The starting design was a 78-residue minibinder with three helices, set against a helical face of a DUF2935 domain-containing protein from Bacillota. All structures and changes in binding were computed, not measured in the lab.

Target sequence: MQFYYGEQMPLRILDEGEFWKHQEAEHTEVIRALVPNLEQRFVQALQEWEQELSRTQATFVQYIETAVRGGAYLQPAFYEQVLELVQFALQESEQFIMLLNQLGTESEALKHNPTAITVLNHIRRESEYFIGIARALLYSQ

Starting design: RRDRLRDRLRDLLGDADGDLASLKRGYTTARRLFYAFLRDITSSSSSSSSSSSDRGMALVVLFIRVLDLFIMLLQERQ

Structure prediction before any mutation:
Amino acid sequence: MQFYYGEQMPLRILDEGEFWKHQEAEHTEVIRALVPNLEQRFVQALQEWEQELSRTQATFVQYIETAVRGGAYLQPAFYEQVLELVQFALQESEQFIMLLNQLGTESEALKHNPTAITVLNHIRRESEYFIGIARALLYSQ
Amino acid sequence: RRDRLRDRLRDLLGDADGDLASLKRGYTTARRLFYAFLRDITSSSSSSSSSSSDRGMALVVLFIRVLDLFIMLLQERQ
């Protein structure tokens, strides 16, 4: 896939960030629904992550609203702000994967649920996809 | 509506008719069906029969395979 570079790049990455942060927030709910006997420390961690991921999604929405207003996406200062948001969102997704890995190795409830393991592995691949997009933008050649 | 903002964004990007937009729409549809299904089977699992639970789990695996296919297709376009 080719990314559009230049003046439209802020719009592209904002659209992707909003979309995938929404997916990551929903993943916290999916795990809790699939594993009803999940240990309380992991239930609480997933609830806290849902709030953090939802706030990041909302930030992407706010940036999209600003971007489409009167050509604001053309401003170099706005582009710098977008890159900072993407850097934060990238690190957030990397930390979320660490939680997913911790669930897969430490949760007795999850380890004994083959369907939950299958879903967890899929969820990780989705976060990895967003990380790939963000890294391509931030470290592009 | 809420979709107005996203439609305006997509118009500015020129992605409205692109294969990427179609893949993301298909993925979103499949994902929503999966989450609705998952909620249904977890809400009724406390009173479900063993054979009904087995069918539910088989369908979860099928949904995951479909969702993984969409991710693979998105990665190939990246």
């Amino acid at each position: 896939m080719q990314f559009y570079y230049g003046e439209q790049m802020p719009l592209r990455i904002l659209d992707e960030g909003e979309f995938w942060k929404h997916q990551e927030a929903e993943h916290t709910e999916v795990i809790r629904a699939l594993v009803p006997n999940l240990e309380q420390r992991f239930v609480q961690a997933l609830q806290e992550w849902e709030q953090e991921l939802s706030r990041t999604q909302a930030t992407f929405v706010q940036y999209i609203e600003t971007a489409v207003r009167g050509g604001a996406y053309l401003q170099p200062a706005f582009y710098e702000q977008v890159l900072e948001l993407v850097q934060f969102a990238l690190q957030e997704s990397e930390q979320f994967i660490m939680l997913l890995n911790q669930l897969g190795t430490e949760s007795e409830a999850l380890k004994h649920n083959p369907t939950a393991i299958t879903v967890l592995n899929h969820i990780r691949r989705e976060s990895e996809y967003f990380i790939g997009i963000a890294r391509a933008l931030l470290y592009s050649q | 509506r809420r979709d107005r903002l996203r439609d305006r964004l997509r118009d500015l990007l020129g992605d409205a008719d692109g294969d990427l937009a179609s893949l993301k729409r298909g993925y979103t549809t499949a994902r929503r069906l999966f989450y609705a299904f998952l909620r249904d089977i977890t809400s009724s699992s406390s009173s479900s029969s063993s054979s009904s639970s087995d069918r539910g789990m088989a369908l979860v695996v099928l949904f995951i395979r479909v969702l993984d296919l969409f991710i693979m297709l998105l990665q190939e376009r990246q």

Binder helix 1 laid Leu5, Leu9, Leu12 and Leu13 over a patch around target Leu11, Ile64 and Val68, with arginines pairing to nearby acids. On helix 2, Tyr27 met target Phe19 and Trp20, Arg31 entered a polar cluster, and Leu38 covered target Val30 and Leu34. Helix 3 ran along the target from Thr115 to Tyr129. Each variant was made from, and compared with, the best design up to that point, called the working design. All substitutions were in the binder.

The L67K substitution in helix 3 seemed to hurt predicted binding and was dropped. Leu67 had rested against target His122, and with lysine there the binder could not be placed with confidence. A charge may have been costly at this packed position.

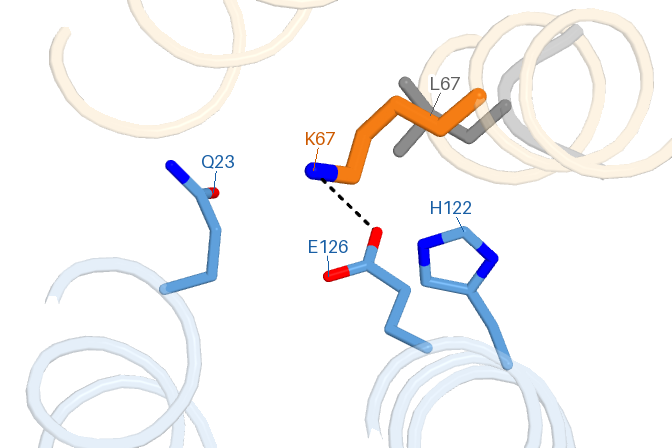
L67K is shown near target Gln23, His122 and Glu126, with the old side chain gray, the new one orange and target residues blue. In every panel, a dashed line is a polar contact in that particular model; the text goes by what most predictions agree on, which may be fewer bonds.

Against the working design, a variant with D15S, R31K and L67K was predicted to bind far worse. Binder Asp15 lay in a loop without lasting target contact, whereas Arg31 had hydrogen bonded to target Gln23 and His27 and formed salt bridges with Glu26 and Glu126. No reliable complex emerged. The decline exceeded that for L67K alone, but the difference could not be assigned to either companion.

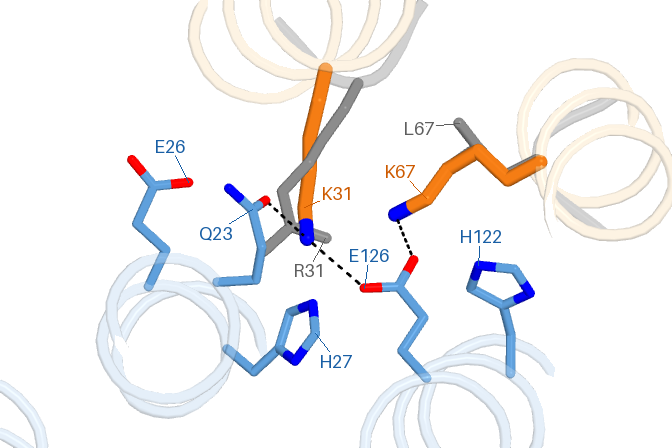
R31K and L67K are shown with target Gln23, Glu26, His27, His122 and Glu126.

Our modelling suggested that R6K, L20Q and L38A together hindered recognition of the target. Binder Arg6 had paired with target Glu18, Leu20 had only grazed target Glu16, and Leu38 had covered target Val30 and Leu34. Losing that nonpolar cover was a plausible cause, although the variant's placement was too uncertain to show new contacts.

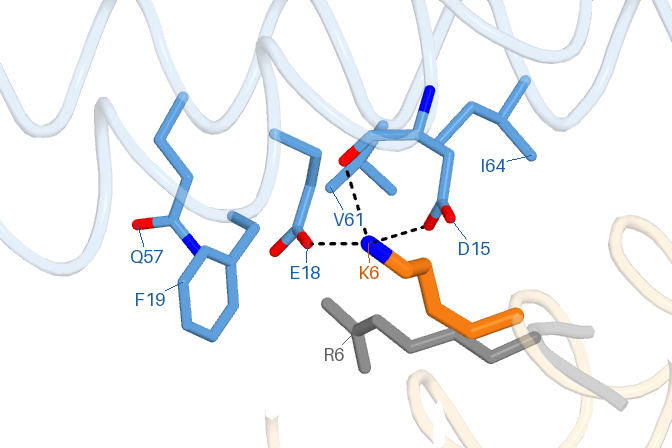
R6K is shown with nearby target residues, including Asp15, Glu18 and Phe19.

Combining F34L, L67K and E76D appeared to weaken predicted binding greatly. Binder Phe34 and Glu76 had made only marginal contact, with target Val119 and Met1 respectively. As in both earlier variants carrying Lys67, no dependable binding arrangement was found. This cast suspicion on the lysine, but the contacts did not explain the extra loss.

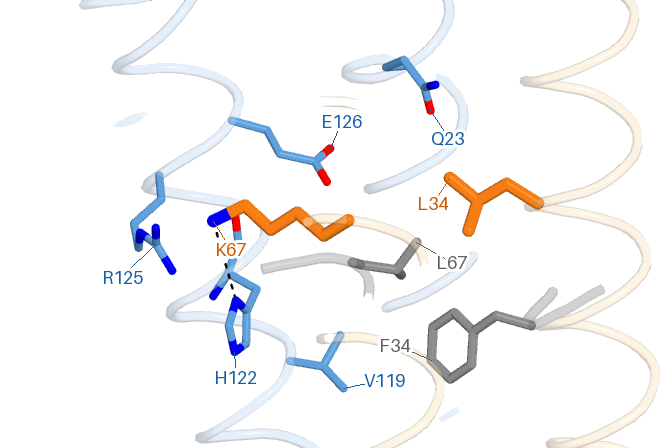
L67K and F34L are shown with target Gln23, Val119, His122, Arg125 and Glu126.

Relative to the working design, M57H, I71L and L74M, all in helix 3, gave better predicted binding, and this variant took its place. Leu71 kept the isoleucine's contacts with target Trp20 and Glu126 and also reached Arg125 and Tyr129. Binder Met74 stayed on target Trp20 and Tyr129, while position 57 shifted from target Thr115 to Pro114. Elsewhere, binder Arg2 gained a salt bridge to target Glu18, and Tyr27 a hydrogen bond to target His122. Leucine's different branching may have fitted the surface better, but no substitution was tested alone.

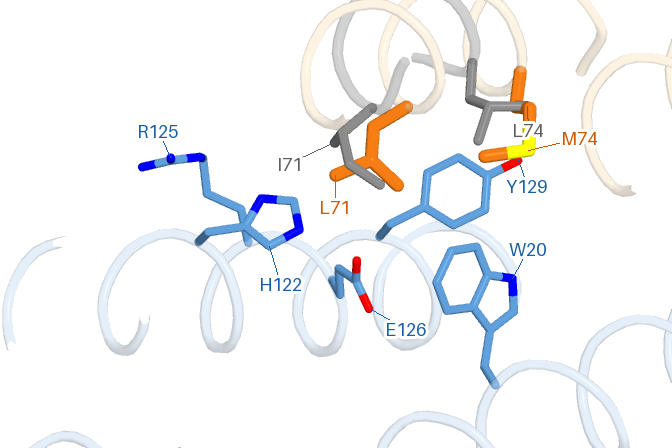
I71L and L74M are shown with target Trp20, His122, Arg125, Glu126 and Tyr129.

The calculations suggested that R2M had little effect on recognition, and Arg2 was retained. Near the start of helix 1, methionine exchanged the salt bridge with target Glu18 for packing against Glu18 and Val61. The two kinds of contact may have been of similar value.

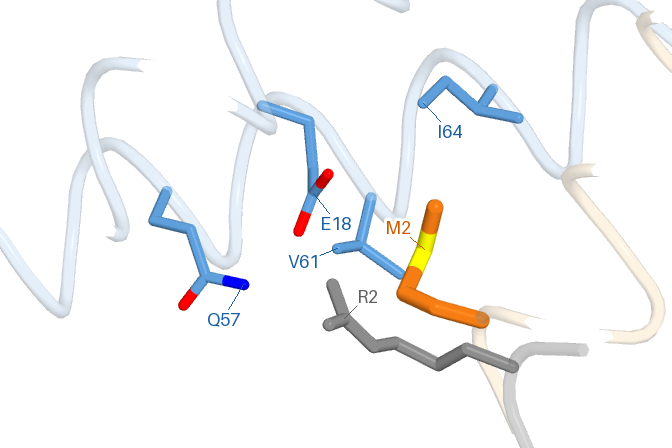
R2M is shown with target Glu18, Gln57, Val61 and Ile64.

The L9M substitution seemed to make no real difference to predicted binding and was not kept. Methionine preserved the contacts of this helix 1 position with target Leu11, Asp15 and Ile64 and extended to Val68. Leucine apparently covered the patch adequately already.

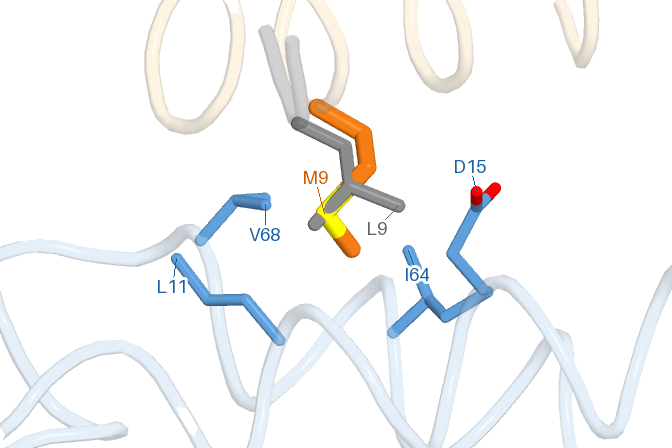
L9M is shown with target Leu11, Asp15, Ile64 and Val68.

Compared with the working design, the L13D, F34K and Q75M variant was far worse in predicted binding. Binder Leu13 had lain against target Gln8, Leu11 and Arg12. Aspartate formed a salt bridge with Arg12 but gave up Leu11 and a backbone hydrogen bond to Gln8. Along the same helix, binder Leu5 lost target Glu65 and Leu9 lost target Ile64. Lys34 only brushed target His122, and Met75 remained on target Tyr129. A charge in the leucine row may have loosened helix 1, although replacing Phe34 could also have disturbed the binder's own packing.

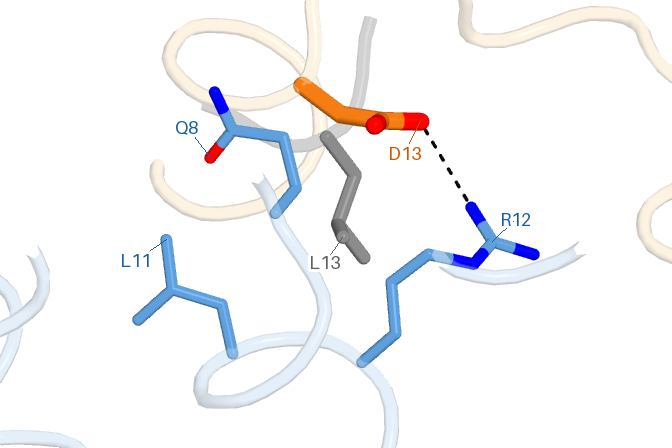
L13D is shown with target Gln8, Leu11 and Arg12.

Our modelling indicated that V60T left recognition about the same, so valine stayed. Threonine, which is similar in size and branching, sat against target Thr115 just as valine had, and its hydroxyl added no hydrogen bond to the target.

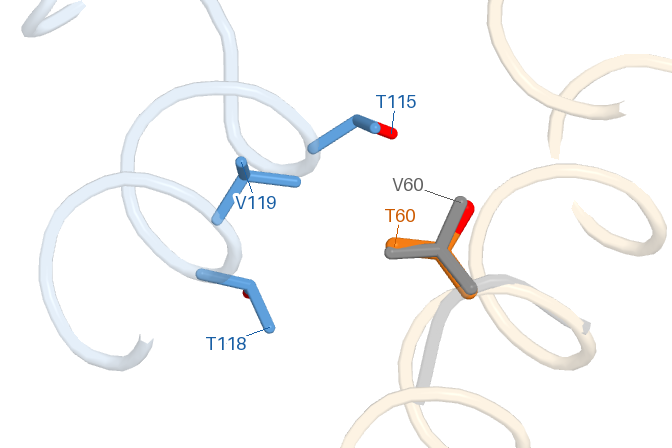
V60T is shown with target Thr115, Thr118 and Val119.

The Y27F substitution in helix 2 seemed to help predicted binding and was carried forward. Phenylalanine kept the ring against target Phe19, Trp20 and Glu126 while giving up tyrosine's hydrogen bonds to His122 and Glu126. A hydroxyl must shed water to enter an interface, and here its hydrogen bonds may not have repaid that cost.

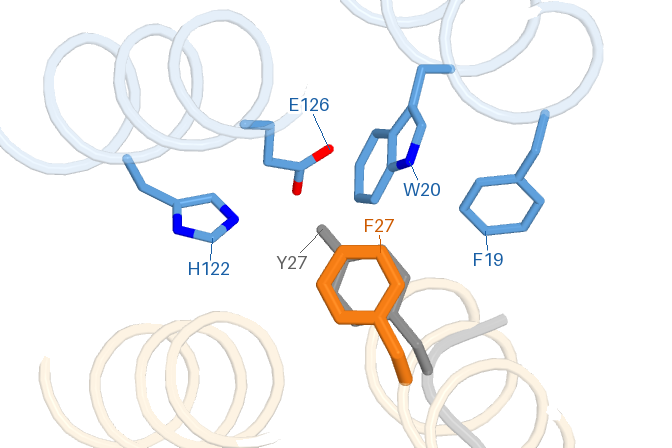
Y27F is shown with target Phe19, Trp20, His122 and Glu126.

Set against the updated working design, L12W was predicted to be roughly equivalent and was not adopted. Tryptophan kept the backbone hydrogen bond to target Gln8 and the contact with Leu11, but lay against Tyr73 in place of Val68. The larger side chain thus appeared to relocate packing without adding to it.

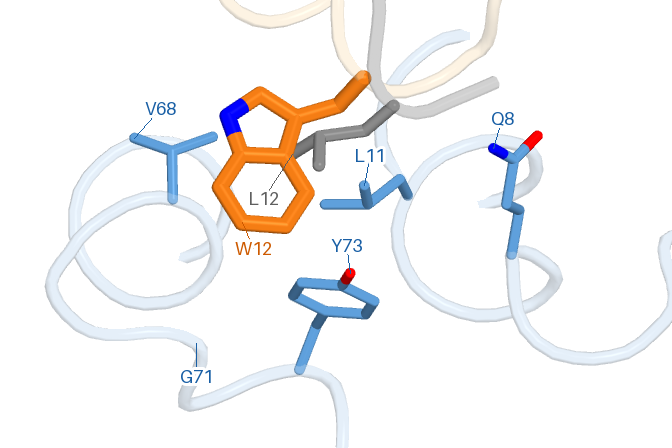
L12W is shown with target Gln8, Leu11, Val68, Gly71 and Tyr73.

The calculations suggested that D17G did not appreciably affect recognition, and Asp17 remained. Neither residue held a stable target contact from this binder loop. A salt bridge appeared between binder Arg6 and target Asp15, without evident benefit.

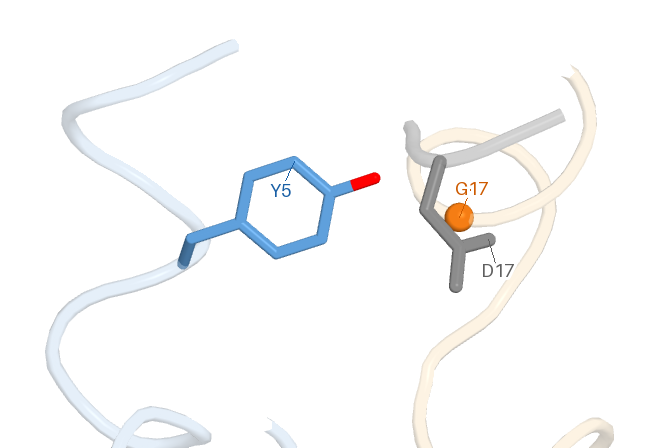
D17G is shown with target Tyr5.

The T42G substitution seemed to do little for predicted binding, leaving the working design unchanged. Thr42 in helix 2 had leaned on target Leu34, whereas glycine only skimmed Ala33, Leu34 and Pro36. Neighbouring binder Ile41 took up contact with Leu34, which may have compensated.

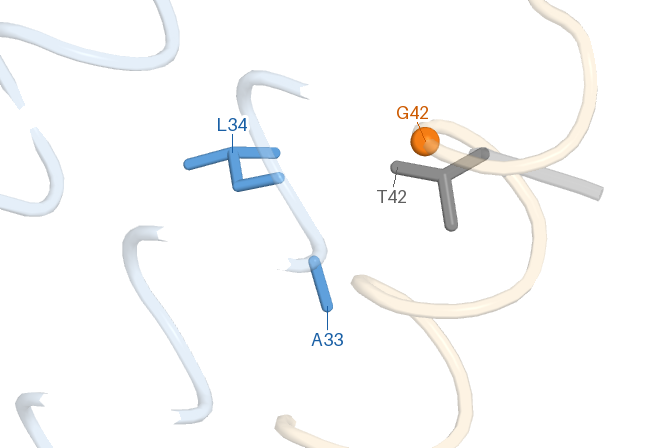
T42G is shown with target Ala33 and Leu34.

Relative to the working design, R31K, Y35H and T42G together were predicted to bind better, and all three were carried forward. Lys31 retained hydrogen bonds to target Gln23 and His27 and the salt bridge to Glu126, but lost the one to Glu26. Binder His35 hydrogen bonded to that glutamate, where tyrosine had bonded to target His27, and it stayed against Val30. Binder Arg39 gained a salt bridge to target Glu29, and Leu38 regained its packing on target Val30 and Leu34. The smaller side chains may have let helix 2 settle more favourably. Because T42G alone had been neutral, the gain probably required at least one of the other two. R31K had also appeared in a much poorer variant, but there it accompanied L67K.

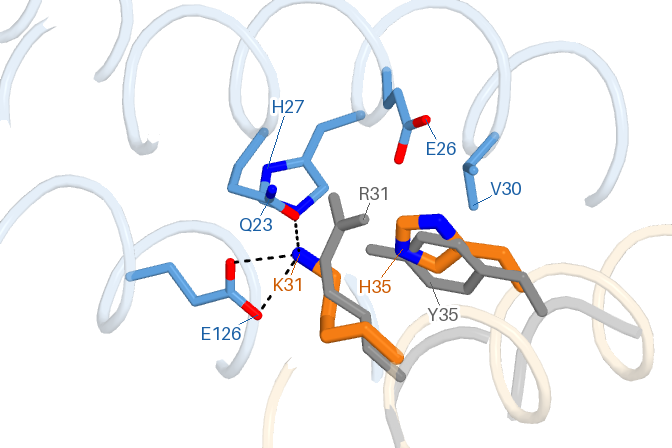
R31K and Y35H are shown with target Gln23, Glu26, His27, Val30 and Glu126.

Our modelling suggested that L12T, K24Y and I64D had little net effect on recognition, and they were not kept. Binder Thr12 lost leucine's contact with target Val68. Tyr24 replaced salt bridges to target Asp15 and Glu16 with hydrogen bonds to Glu16 and Tyr129, and reached Trp20. Binder Asp64 gave up packing on target Val119 and His122, but hydrogen bonded to His122 and paired with Arg125. These polar partners may explain why a charge was tolerated, though gains and losses could have cancelled.

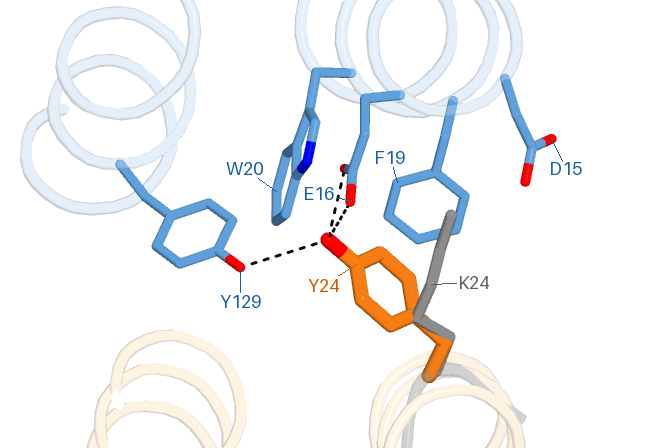
K24Y is shown with target Asp15, Glu16, Phe19, Trp20 and Tyr129.

The R2D, D3E and E76Q substitutions seemed neither to help nor to hurt predicted binding and were set aside. Binder Arg2 by then only grazed target Gln57, and aspartate brought a like charge near target Glu65. Position 3 stayed clear of the target, and Gln76 scarcely reached target Met1. These sites were probably too peripheral to matter much.

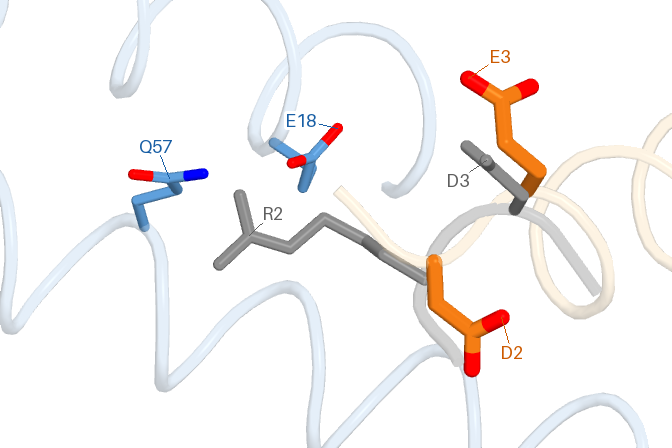
R2D and D3E are shown with target Glu18 and Gln57.

Against the working design, L38A was predicted to bind worse and was rejected. Binder Leu38 had spanned target Val30, Leu34 and Val119, whereas alanine reached only Leu34. Binder Phe34 picked up Val119, apparently without making up the loss. The result pointed to a need for nonpolar bulk here, consistent with the earlier variant containing L38A.

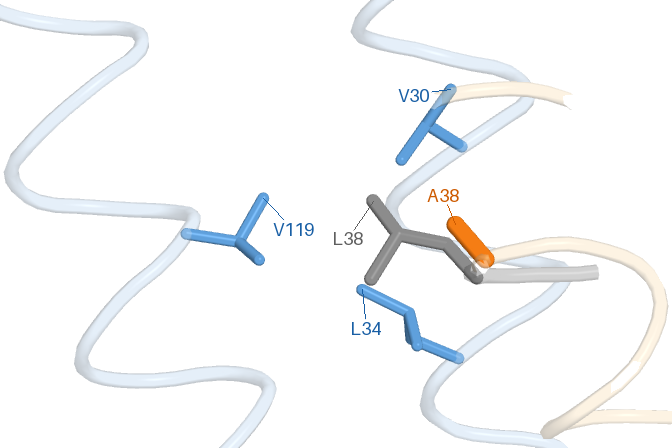
L38A is shown with target Val30, Leu34 and Val119.

The calculations indicated that L5I, L20W and D68S left recognition largely unchanged, and they were not adopted. Binder Ile5 kept target Glu65 but lost target Ile64, and position 20 moved from target Arg12 to Glu16. Binder Ser68 lacked aspartate's hydrogen bond to target His122 and salt bridge to Arg125. Either the lost contacts contributed little or the tryptophan offset them.

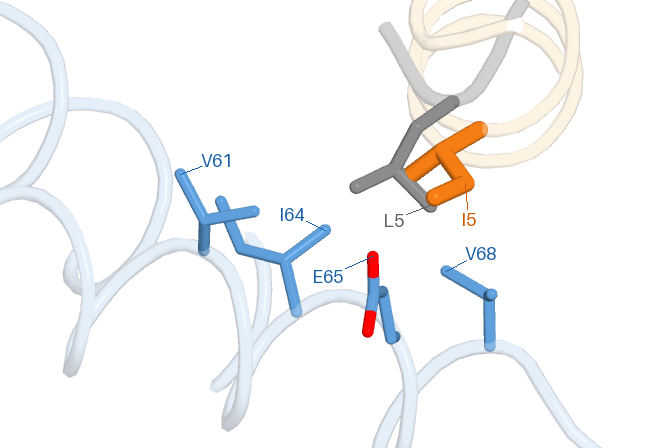
L5I is shown with target Val61, Ile64, Glu65 and Val68.

The best design overall carried Y27F, R31K, Y35H, T42G, M57H, I71L and L74M. It was predicted to bind far better than the starting design, and its interface was modelled with confidence.

Final design: RRDRLRDRLRDLLGDADGDLASLKRGFTTAKRLFHAFLRDIGSSSSSSSSSSSDRGHALVVLFIRVLDLFLMLMQERQ

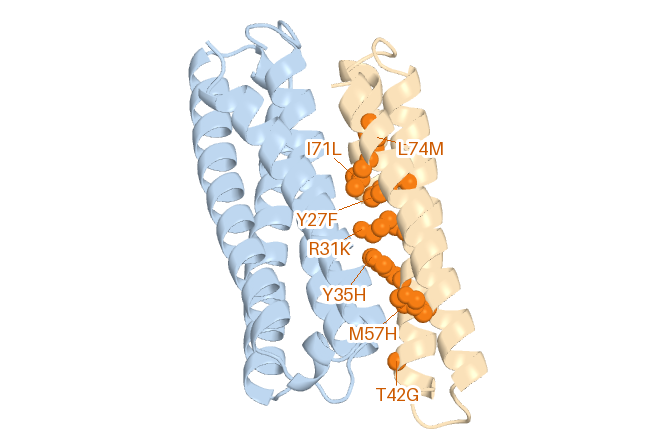
The final complex is shown with the target pale blue, the binder pale orange and side chains that differ from the start as orange spheres.

Overall, the predictions favoured nonpolar packing from all three binder helices, bordered by polar partners. In helix 1, leucines at 5, 9, 12 and 13 covered the patch around target Leu11, Ile64 and Val68, with methionine tolerated at 9 and tryptophan at 12. Helix 2 held two preferences isolated by single substitutions: phenylalanine over tyrosine at 27, against target Phe19 and Trp20, and leucine over alanine at 38, against target Val30, Leu34 and Val119. Between them, binder Lys31 and His35 supplied positive charge and hydrogen bonds to target Gln23, Glu26, His27 and Glu126. In helix 3, Leu67 lay on target His122, and Leu71 and Met74 on target Trp20 and Tyr129. The choices at 31, 35, 71 and 74 were supported only in combination.

The predictions argued against lysine at binder position 67, a very small side chain at 38 and, less certainly, charges at 13 or 34. Changes at 2, 3, 17 and 60 offered little, and an added salt bridge or hydrogen bond was not in itself a reliable sign of better predicted binding.